The target is an SDR family oxidoreductase from Pantoea.

Target sequence: MTKRGISVSAQTLKGKVALITGGGTGLSLAGAKHLAEEGAFVYIAGRRQNVLDEAIKQTGPNAHTIVADVSHKKEMVMVASVIQQEKGNLDIIFPHAGQDQR

Starting minibinder sequence: PSIEDFLVIVYSAKFKDGSQLIVINPEPKGKVEGMSEEEIIEAGKEILEKYLPESVVKEIESLEFEVGNFNN

The predicted pose of the binder on its target:
């Protein structure tokens, strides 16, 4: 049986760095948890520290937070730059923010 | 909104140096079902332009996508 009929759990994202911009709730939190379970190092970005604090509790030790207003391009560019400086690369973006898409 | 009402568009941006960036973009099923392949690609380009410096975007050689379920 291949991957369709037999589930073999592996850390397929080990060594990858991900940014989730949805503030750590709903789909963004689910995405963060999934990516972290697959081995990715996860940054969760959002406007409210208390929401991010809760998200990191649910996501686990491979997650870190960045307070940023993801609706502003300059702040998003800064977030990506910080991650690149700290980790050397940004491999995955999960851009589902609670803000509207513009 | 419930997770099961979404599809996930997974973009793969390949850079000239051979590296890759993955964008995981969940969208409502009805919206995705109404999009052409050209519209899906354009949406991915807009996401990349929003989150990356222009100097990095200029290095993208190709952009491809796959559509899947959020939990699968």

All structures and binding outcomes here were predicted by computer, and none was measured in the laboratory.

The first design changed the binder's Phe70 to Thr and ranked about the same as the start, which remained the best design so far. The loop phenylalanine had rested against the target's Leu27, Ala30 and Phe94. The binder now took a different pose, with threonine only grazing target residues Asn89, Leu90 and Asp91, so the tie said little about the ring's value.

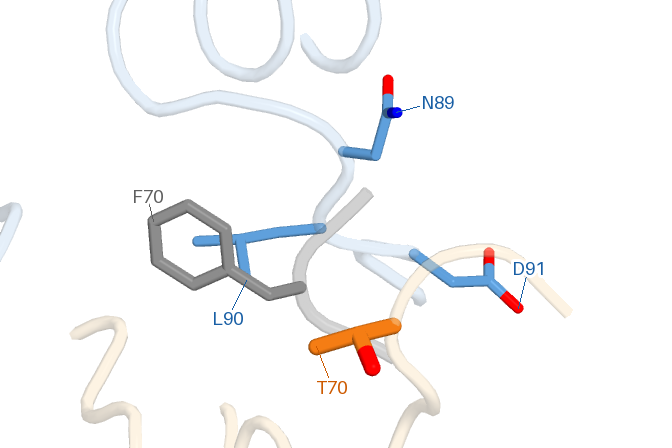
Phe70 to Thr near the target's Asn89, Leu90 and Asp91, with the old binder laid onto the new pose, the old side chain gray, the new one orange and target residues blue. Each close-up shows one of several predicted models, with close polar atoms joined by dashes; the discussion ignores those that don't recur across predictions.

Substituting Lys50 to Phe, in the binder's second helix, gave a design that ranked far better and became the best design so far. Lysine had only brushed the target's Val70, Lys73 and Met76, whereas phenylalanine settled against Lys73 and Met76. The ring probably suited the nonpolar methionine and the hydrocarbon stem of the target lysine, and the change also removed a positive charge beside another. The binder's Pro53 gained contact with target Val77, while its Pro26 lost target His96.

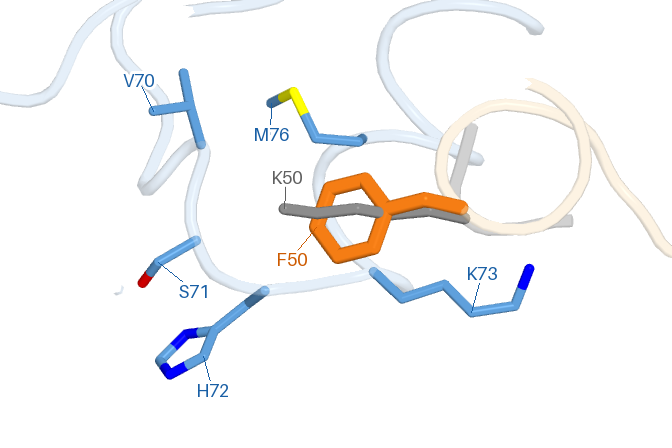
Lys50 to Phe beside the target's Val70, Ser71, His72, Lys73 and Met76.

A design combining Phe6 to Tyr, Gln20 to Thr, Ile24 to Leu and Tyr51 to Phe ranked worse and was dropped. Binder positions 6 and 20 kept their contacts, and position 24 traded the target's Phe94 for Leu35. Position 51 lost its hydrogen bond to target Thr21. The pose also shifted, loosening the binder's Phe50 from target Lys73 and Met76, and no single substitution could be blamed.

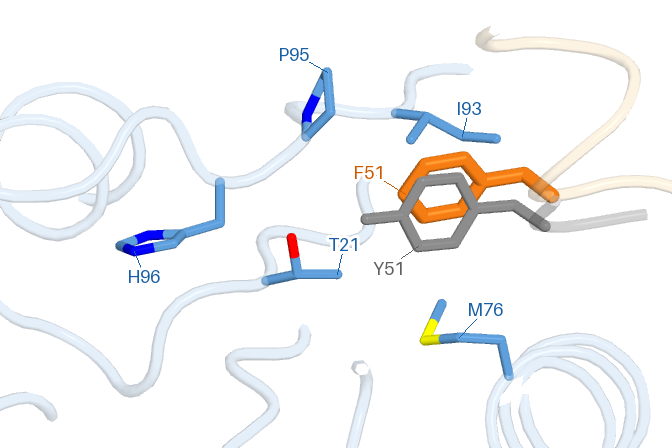
Tyr51 to Phe among the target's Thr21, Met76, Ile93, Pro95 and His96.

Tyr51 to Phe on its own ranked far worse than the best design so far. The ring, next to Phe50 on the binder's second helix, still lay against the target's Thr21, Met76, Ile93 and Pro95. Without the hydroxyl, however, it could not hydrogen bond to Thr21, and the binder's Pro53 also lost target Val77. That bond probably positioned the helix while satisfying a polar group in largely nonpolar surroundings.

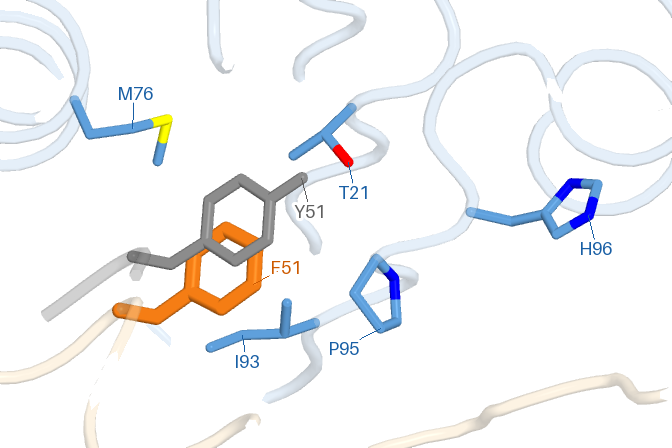
Tyr51 to Phe with the target's Thr21, Met76, Ile93, Pro95 and His96.

With Phe50 to Leu, the design ranked far worse. Leucine stayed against the target's Lys73 but no longer reached Met76, and the binder's Pro53 again came away from target Val77. Hydrophobicity alone appeared insufficient here, since a smaller, branched side chain did not span the surface that the flat ring had covered.

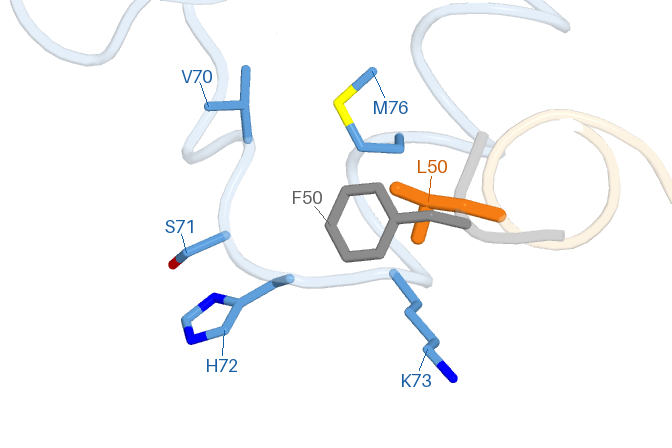
Phe50 to Leu beside the target's Val70, Ser71, His72, Lys73 and Met76.

Pairing Ile3 to Met with Tyr51 to Phe produced a design that ranked far worse. Methionine, in the binder's N-terminal loop, kept the target's Leu27 and added Ala30. That did not make up for the missing hydrogen bond to target Thr21, the likely cause given the result of Tyr51 to Phe alone.

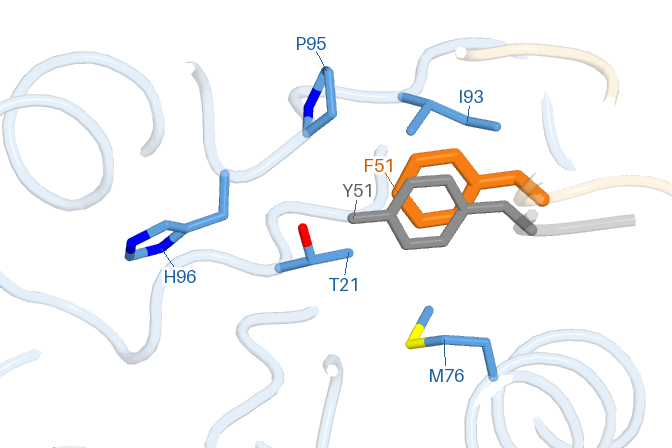
Tyr51 to Phe surrounded by the target's Thr21, Met76, Ile93, Pro95 and His96.

Phe6 to Tyr, Gln20 to Ile, Leu21 to Ile and Ile22 to Thr together ranked better, and all four were carried forward. The binder's Tyr6 still met target Leu27, and its Ile20 only skimmed target Asp91. In the binder's second strand, position 21 gave up the target's Asp91 and Ile92 but kept Ile93, while Thr22 preserved the backbone hydrogen bonds to Asp91 and Ile93. The binder's Leu52 also gained contact with that isoleucine. Beta-branched residues such as isoleucine and threonine favor strands and may have steadied this pairing, though no substitution was isolated.

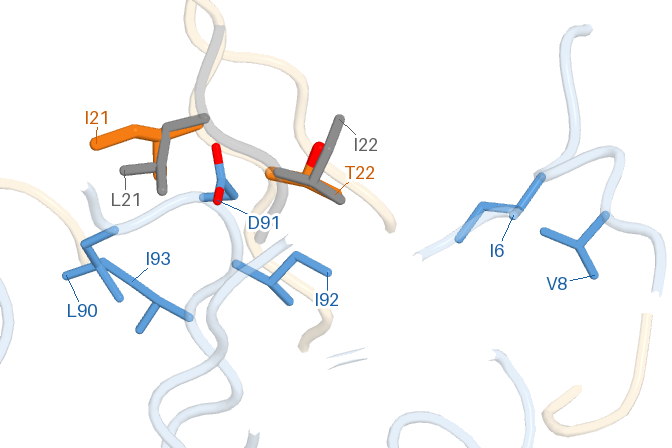
Leu21 to Ile and Ile22 to Thr near the target's Ile6, Val8, Leu90, Asp91, Ile92 and Ile93.

The design with Ser2 to Asn and Ile3 to Met ranked better and became the best design so far. Binder position 2 made no lasting contact before or after. Ile3 had by now been only lightly touching the target's Leu27 and Ala30, and the longer, flexible methionine rested firmly against Ala30. This may have helped, but the pair was not separated, and the binder's Leu52 lost its hold on target Ile93.

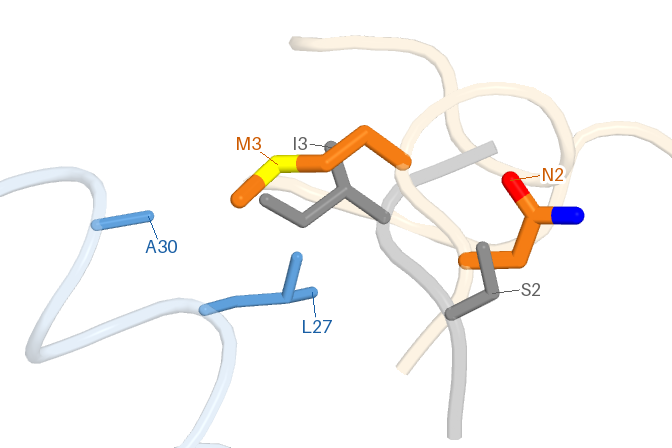
Ile3 to Met and Ser2 to Asn near the target's Leu27 and Ala30.

Glu49 to Val with Asn71 to Tyr left the ranking about the same, and neither was kept. Binder position 49 hydrogen bonded to the target's Lys73 through its backbone, which valine could do equally well. At binder loop position 71, tyrosine gave up a faint contact with target His34 and found no stable replacement.

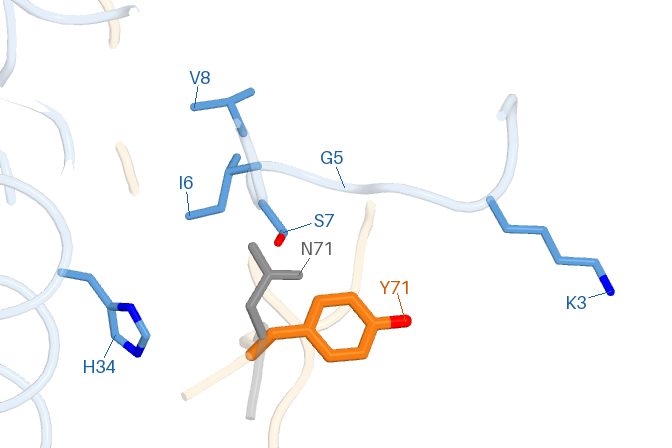
Asn71 to Tyr near the target's Lys3, Gly5, Ile6, Ser7, Val8 and His34.

Changing Val56 to Arg, in the binder's third helix, gave a design that ranked better and took over as the best design so far. Valine had not engaged the target, whereas arginine just reached the target's Gln84. A long polar side chain may have suited this edge of the interface, but so light a contact did not fully explain the gain.

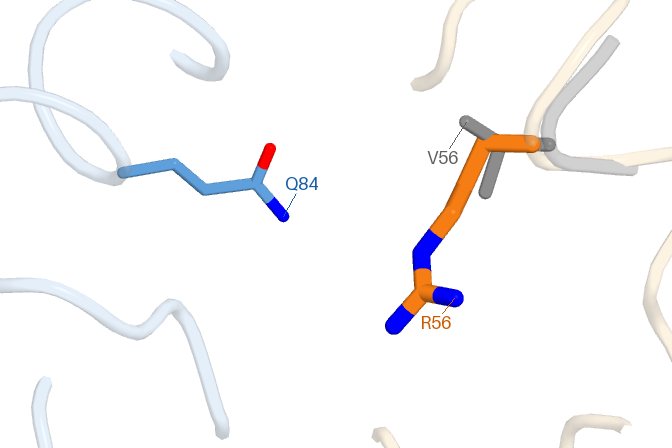
Val56 to Arg beside the target's Gln84.

A design carrying Ile21 to Leu, Thr22 to Ile, Glu27 to Gln and Phe50 to Lys ranked worse. The restored strand residues at binder positions 21 and 22 added contact with the target's Ile92, and the binder's Gln27 grazed target Gly98. Phe50, however, had been covering target residues Ser71, His72, Lys73 and Met76, and lysine made only glancing contacts in that area. Losing the ring was the likeliest cause, judging by the earlier single substitutions there.

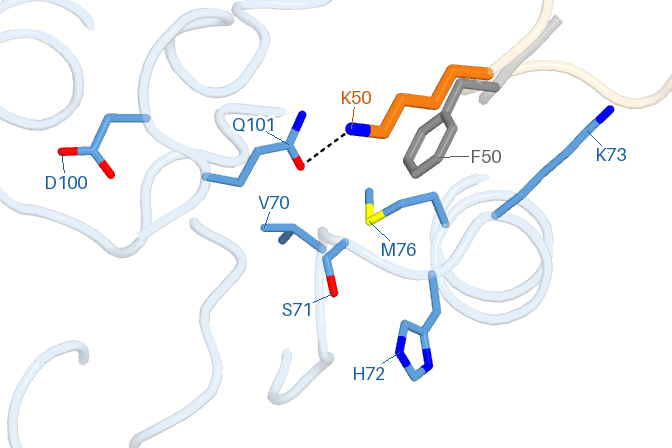
Phe50 to Lys near the target's Val70, Ser71, His72, Lys73, Met76, Asp100 and Gln101.

The ranking was worse with Ile47 to Gly. Isoleucine, in the binder's second helix, had leaned against the target's Pro95, and glycine had no side chain to do so. The change probably left the nonpolar proline less well covered, and glycine may also have weakened the helix that carried Phe50 and Tyr51.

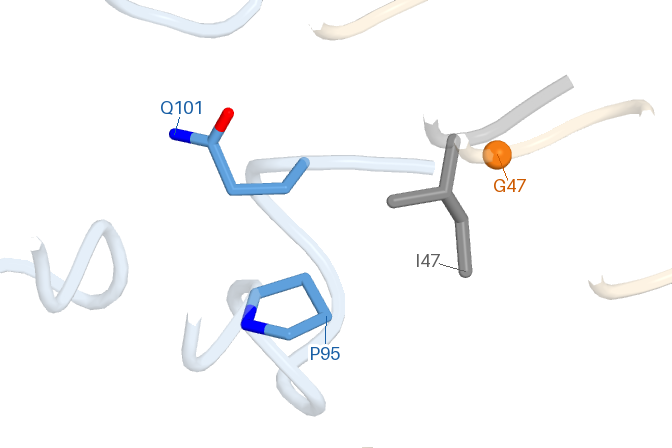
Ile47 to Gly near the target's Pro95 and Gln101.

Ile24 to Leu, this time alone, ranked about the same and was not adopted. Leucine kept the binder strand's backbone hydrogen bond to the target's Ile93 and its side-chain contacts with Ile92 and Phe94, and it also reached Leu35. The binder's Phe50 meanwhile lost target His72. This hydrophobic patch seemed to accept either isomer.

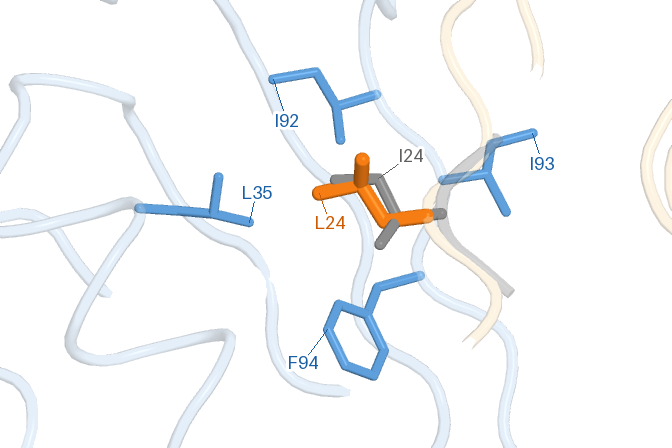
Ile24 to Leu among the target's Leu35, Ile92, Ile93 and Phe94.

Glu54 to Asp made no appreciable difference to the ranking, and the best design so far stood. Glutamate, in the binder's third helix, had made no consistent contact with the target. After a shift in pose, aspartate lightly touched the target's Lys73, apparently too loosely for the opposite charges to matter.

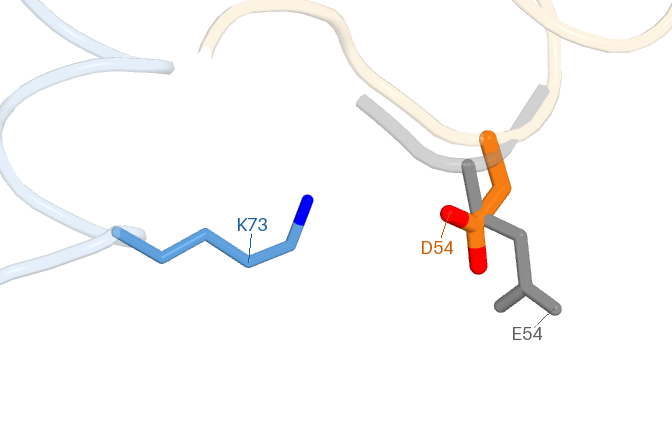
Glu54 to Asp beside the target's Lys73.

Leu52 to Val combined with Pro53 to Leu ranked worse. In the loop after the binder's second helix, position 52 had only marginal contacts either way. Leu53 failed to keep proline's contact with the target's Val77, and the binder's Phe50 lost target His72. The pair may have reshaped the loop, although their effects could not be separated.

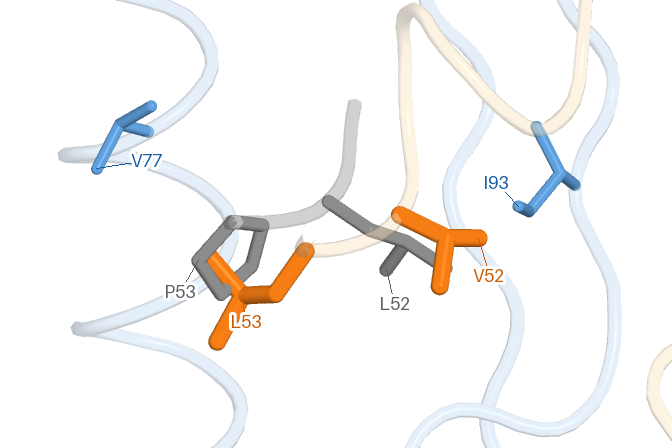
Leu52 to Val and Pro53 to Leu near the target's Val77 and Ile93.

A design with Thr22 to Met ranked about level with the best design so far and was set aside. The binder's backbone hydrogen bonds to target Asp91 and Ile93 survived, although its Met3 lost contact with target Leu27. Position 22 worked through its main chain, which probably explained the tolerance and showed that beta-branching was not required there.

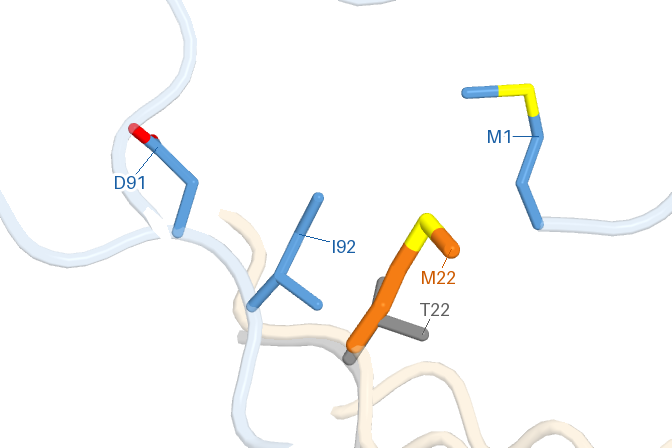
Thr22 to Met near the target's Met1, Asp91 and Ile92.

Together, Pro26 to Ile, Glu49 to Asp, Pro53 to Gln and Phe70 to Glu ranked worse. The binder's Ile26 kept target Phe94 and added Leu27, and its Asp49 retained the backbone bond to target Lys73. However, Gln53 lost the target's Val77, and Glu70 abandoned the target's Leu27, Ala30 and Phe94. The binder's Pro1, Tyr6 and Asn25 lost contacts too. A carboxylate was probably a poor match for the nonpolar patch the ring had covered, but it was not tested alone.

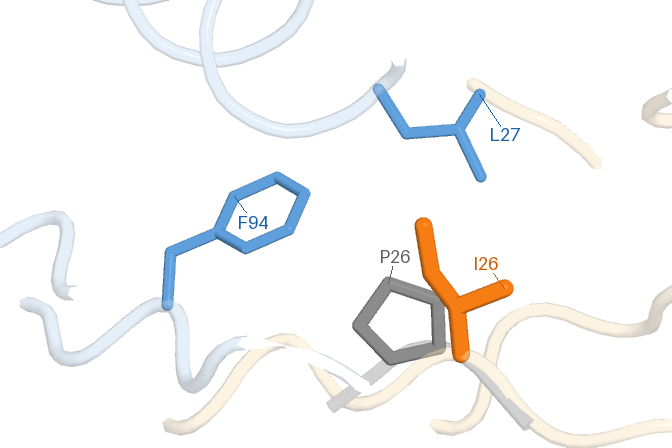
Pro26 to Ile beside the target's Leu27 and Phe94.

Glu64 to Thr ranked about the same and was not retained. This position in the binder's third strand lay away from the target with either side chain, so little change was to be expected.

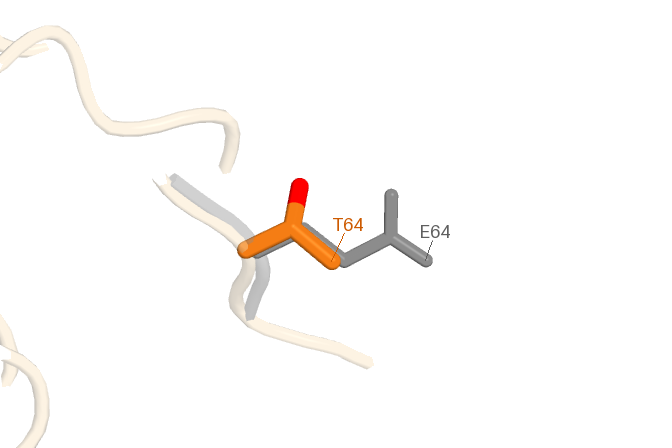
Glu64 to Thr, with no target residue close enough to be drawn.

With Pro53 to Glu, the ranking was essentially unchanged, and the binder kept its proline. Glutamate maintained the contact with the target's Val77, presumably through its methylene groups. Proline itself was therefore dispensable, and the contact, which leucine and glutamine had lost in their combined designs, may have mattered more.

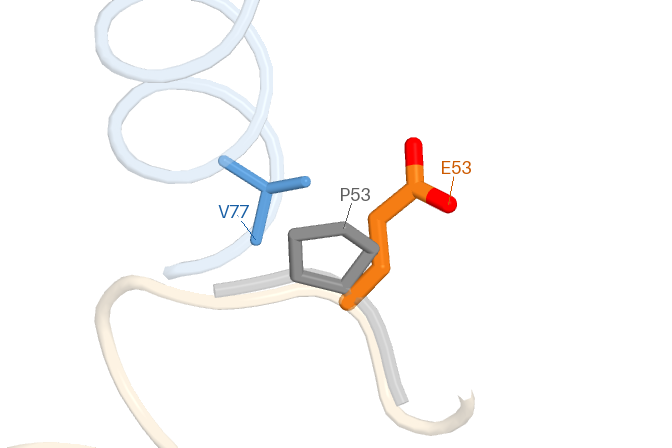
Pro53 to Glu beside the target's Val77.

The best design overall was the one completed by Val56 to Arg. It also carried Ser2 to Asn, Ile3 to Met, Phe6 to Tyr, Gln20 to Ile, Leu21 to Ile, Ile22 to Thr and Lys50 to Phe. It ranked far better than the start, and its interface was predicted with confidence.

Final sequence: PNMEDYLVIVYSAKFKDGSIITVINPEPKGKVEGMSEEEIIEAGKEILEFYLPESRVKEIESLEFEVGNFNN

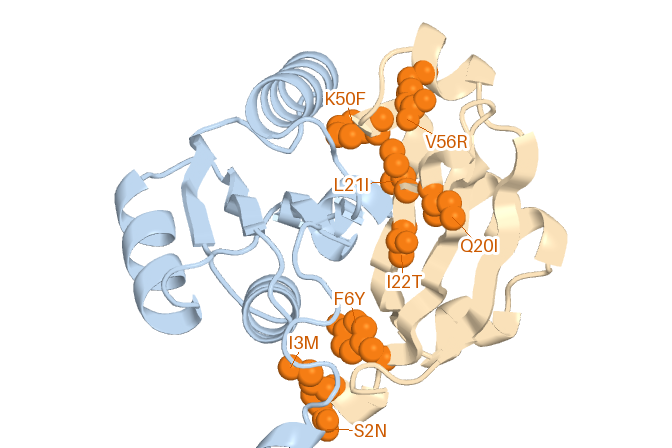
The whole final complex, with the target pale blue, the binder pale orange and the side chains that differ from the start as orange spheres.

The predictions favored a binder that paired a strand with the target's Asp91 and Ile93 through the backbone of positions 22 and 24. Position 22 tolerated different side chains, while 24 suited isoleucine or leucine against the target's Ile92 and Phe94. The clearest preferences lay on the binder's second helix: phenylalanine at 50 across target Lys73 and Met76, tyrosine at 51 to hydrogen bond with target Thr21, and a nonpolar side chain such as isoleucine at 47 against target Pro95. Arginine at binder position 56 was also favored. Less firmly, the models supported keeping binder position 53 against target Val77 and covering the target's Leu27 and Ala30 with hydrophobic residues such as the binder's Met3, Tyr6 and Phe70. They argued against removing the hydroxyl at 51, placing leucine or lysine at 50 or glycine at 47, and, more tentatively, putting a charge at 70.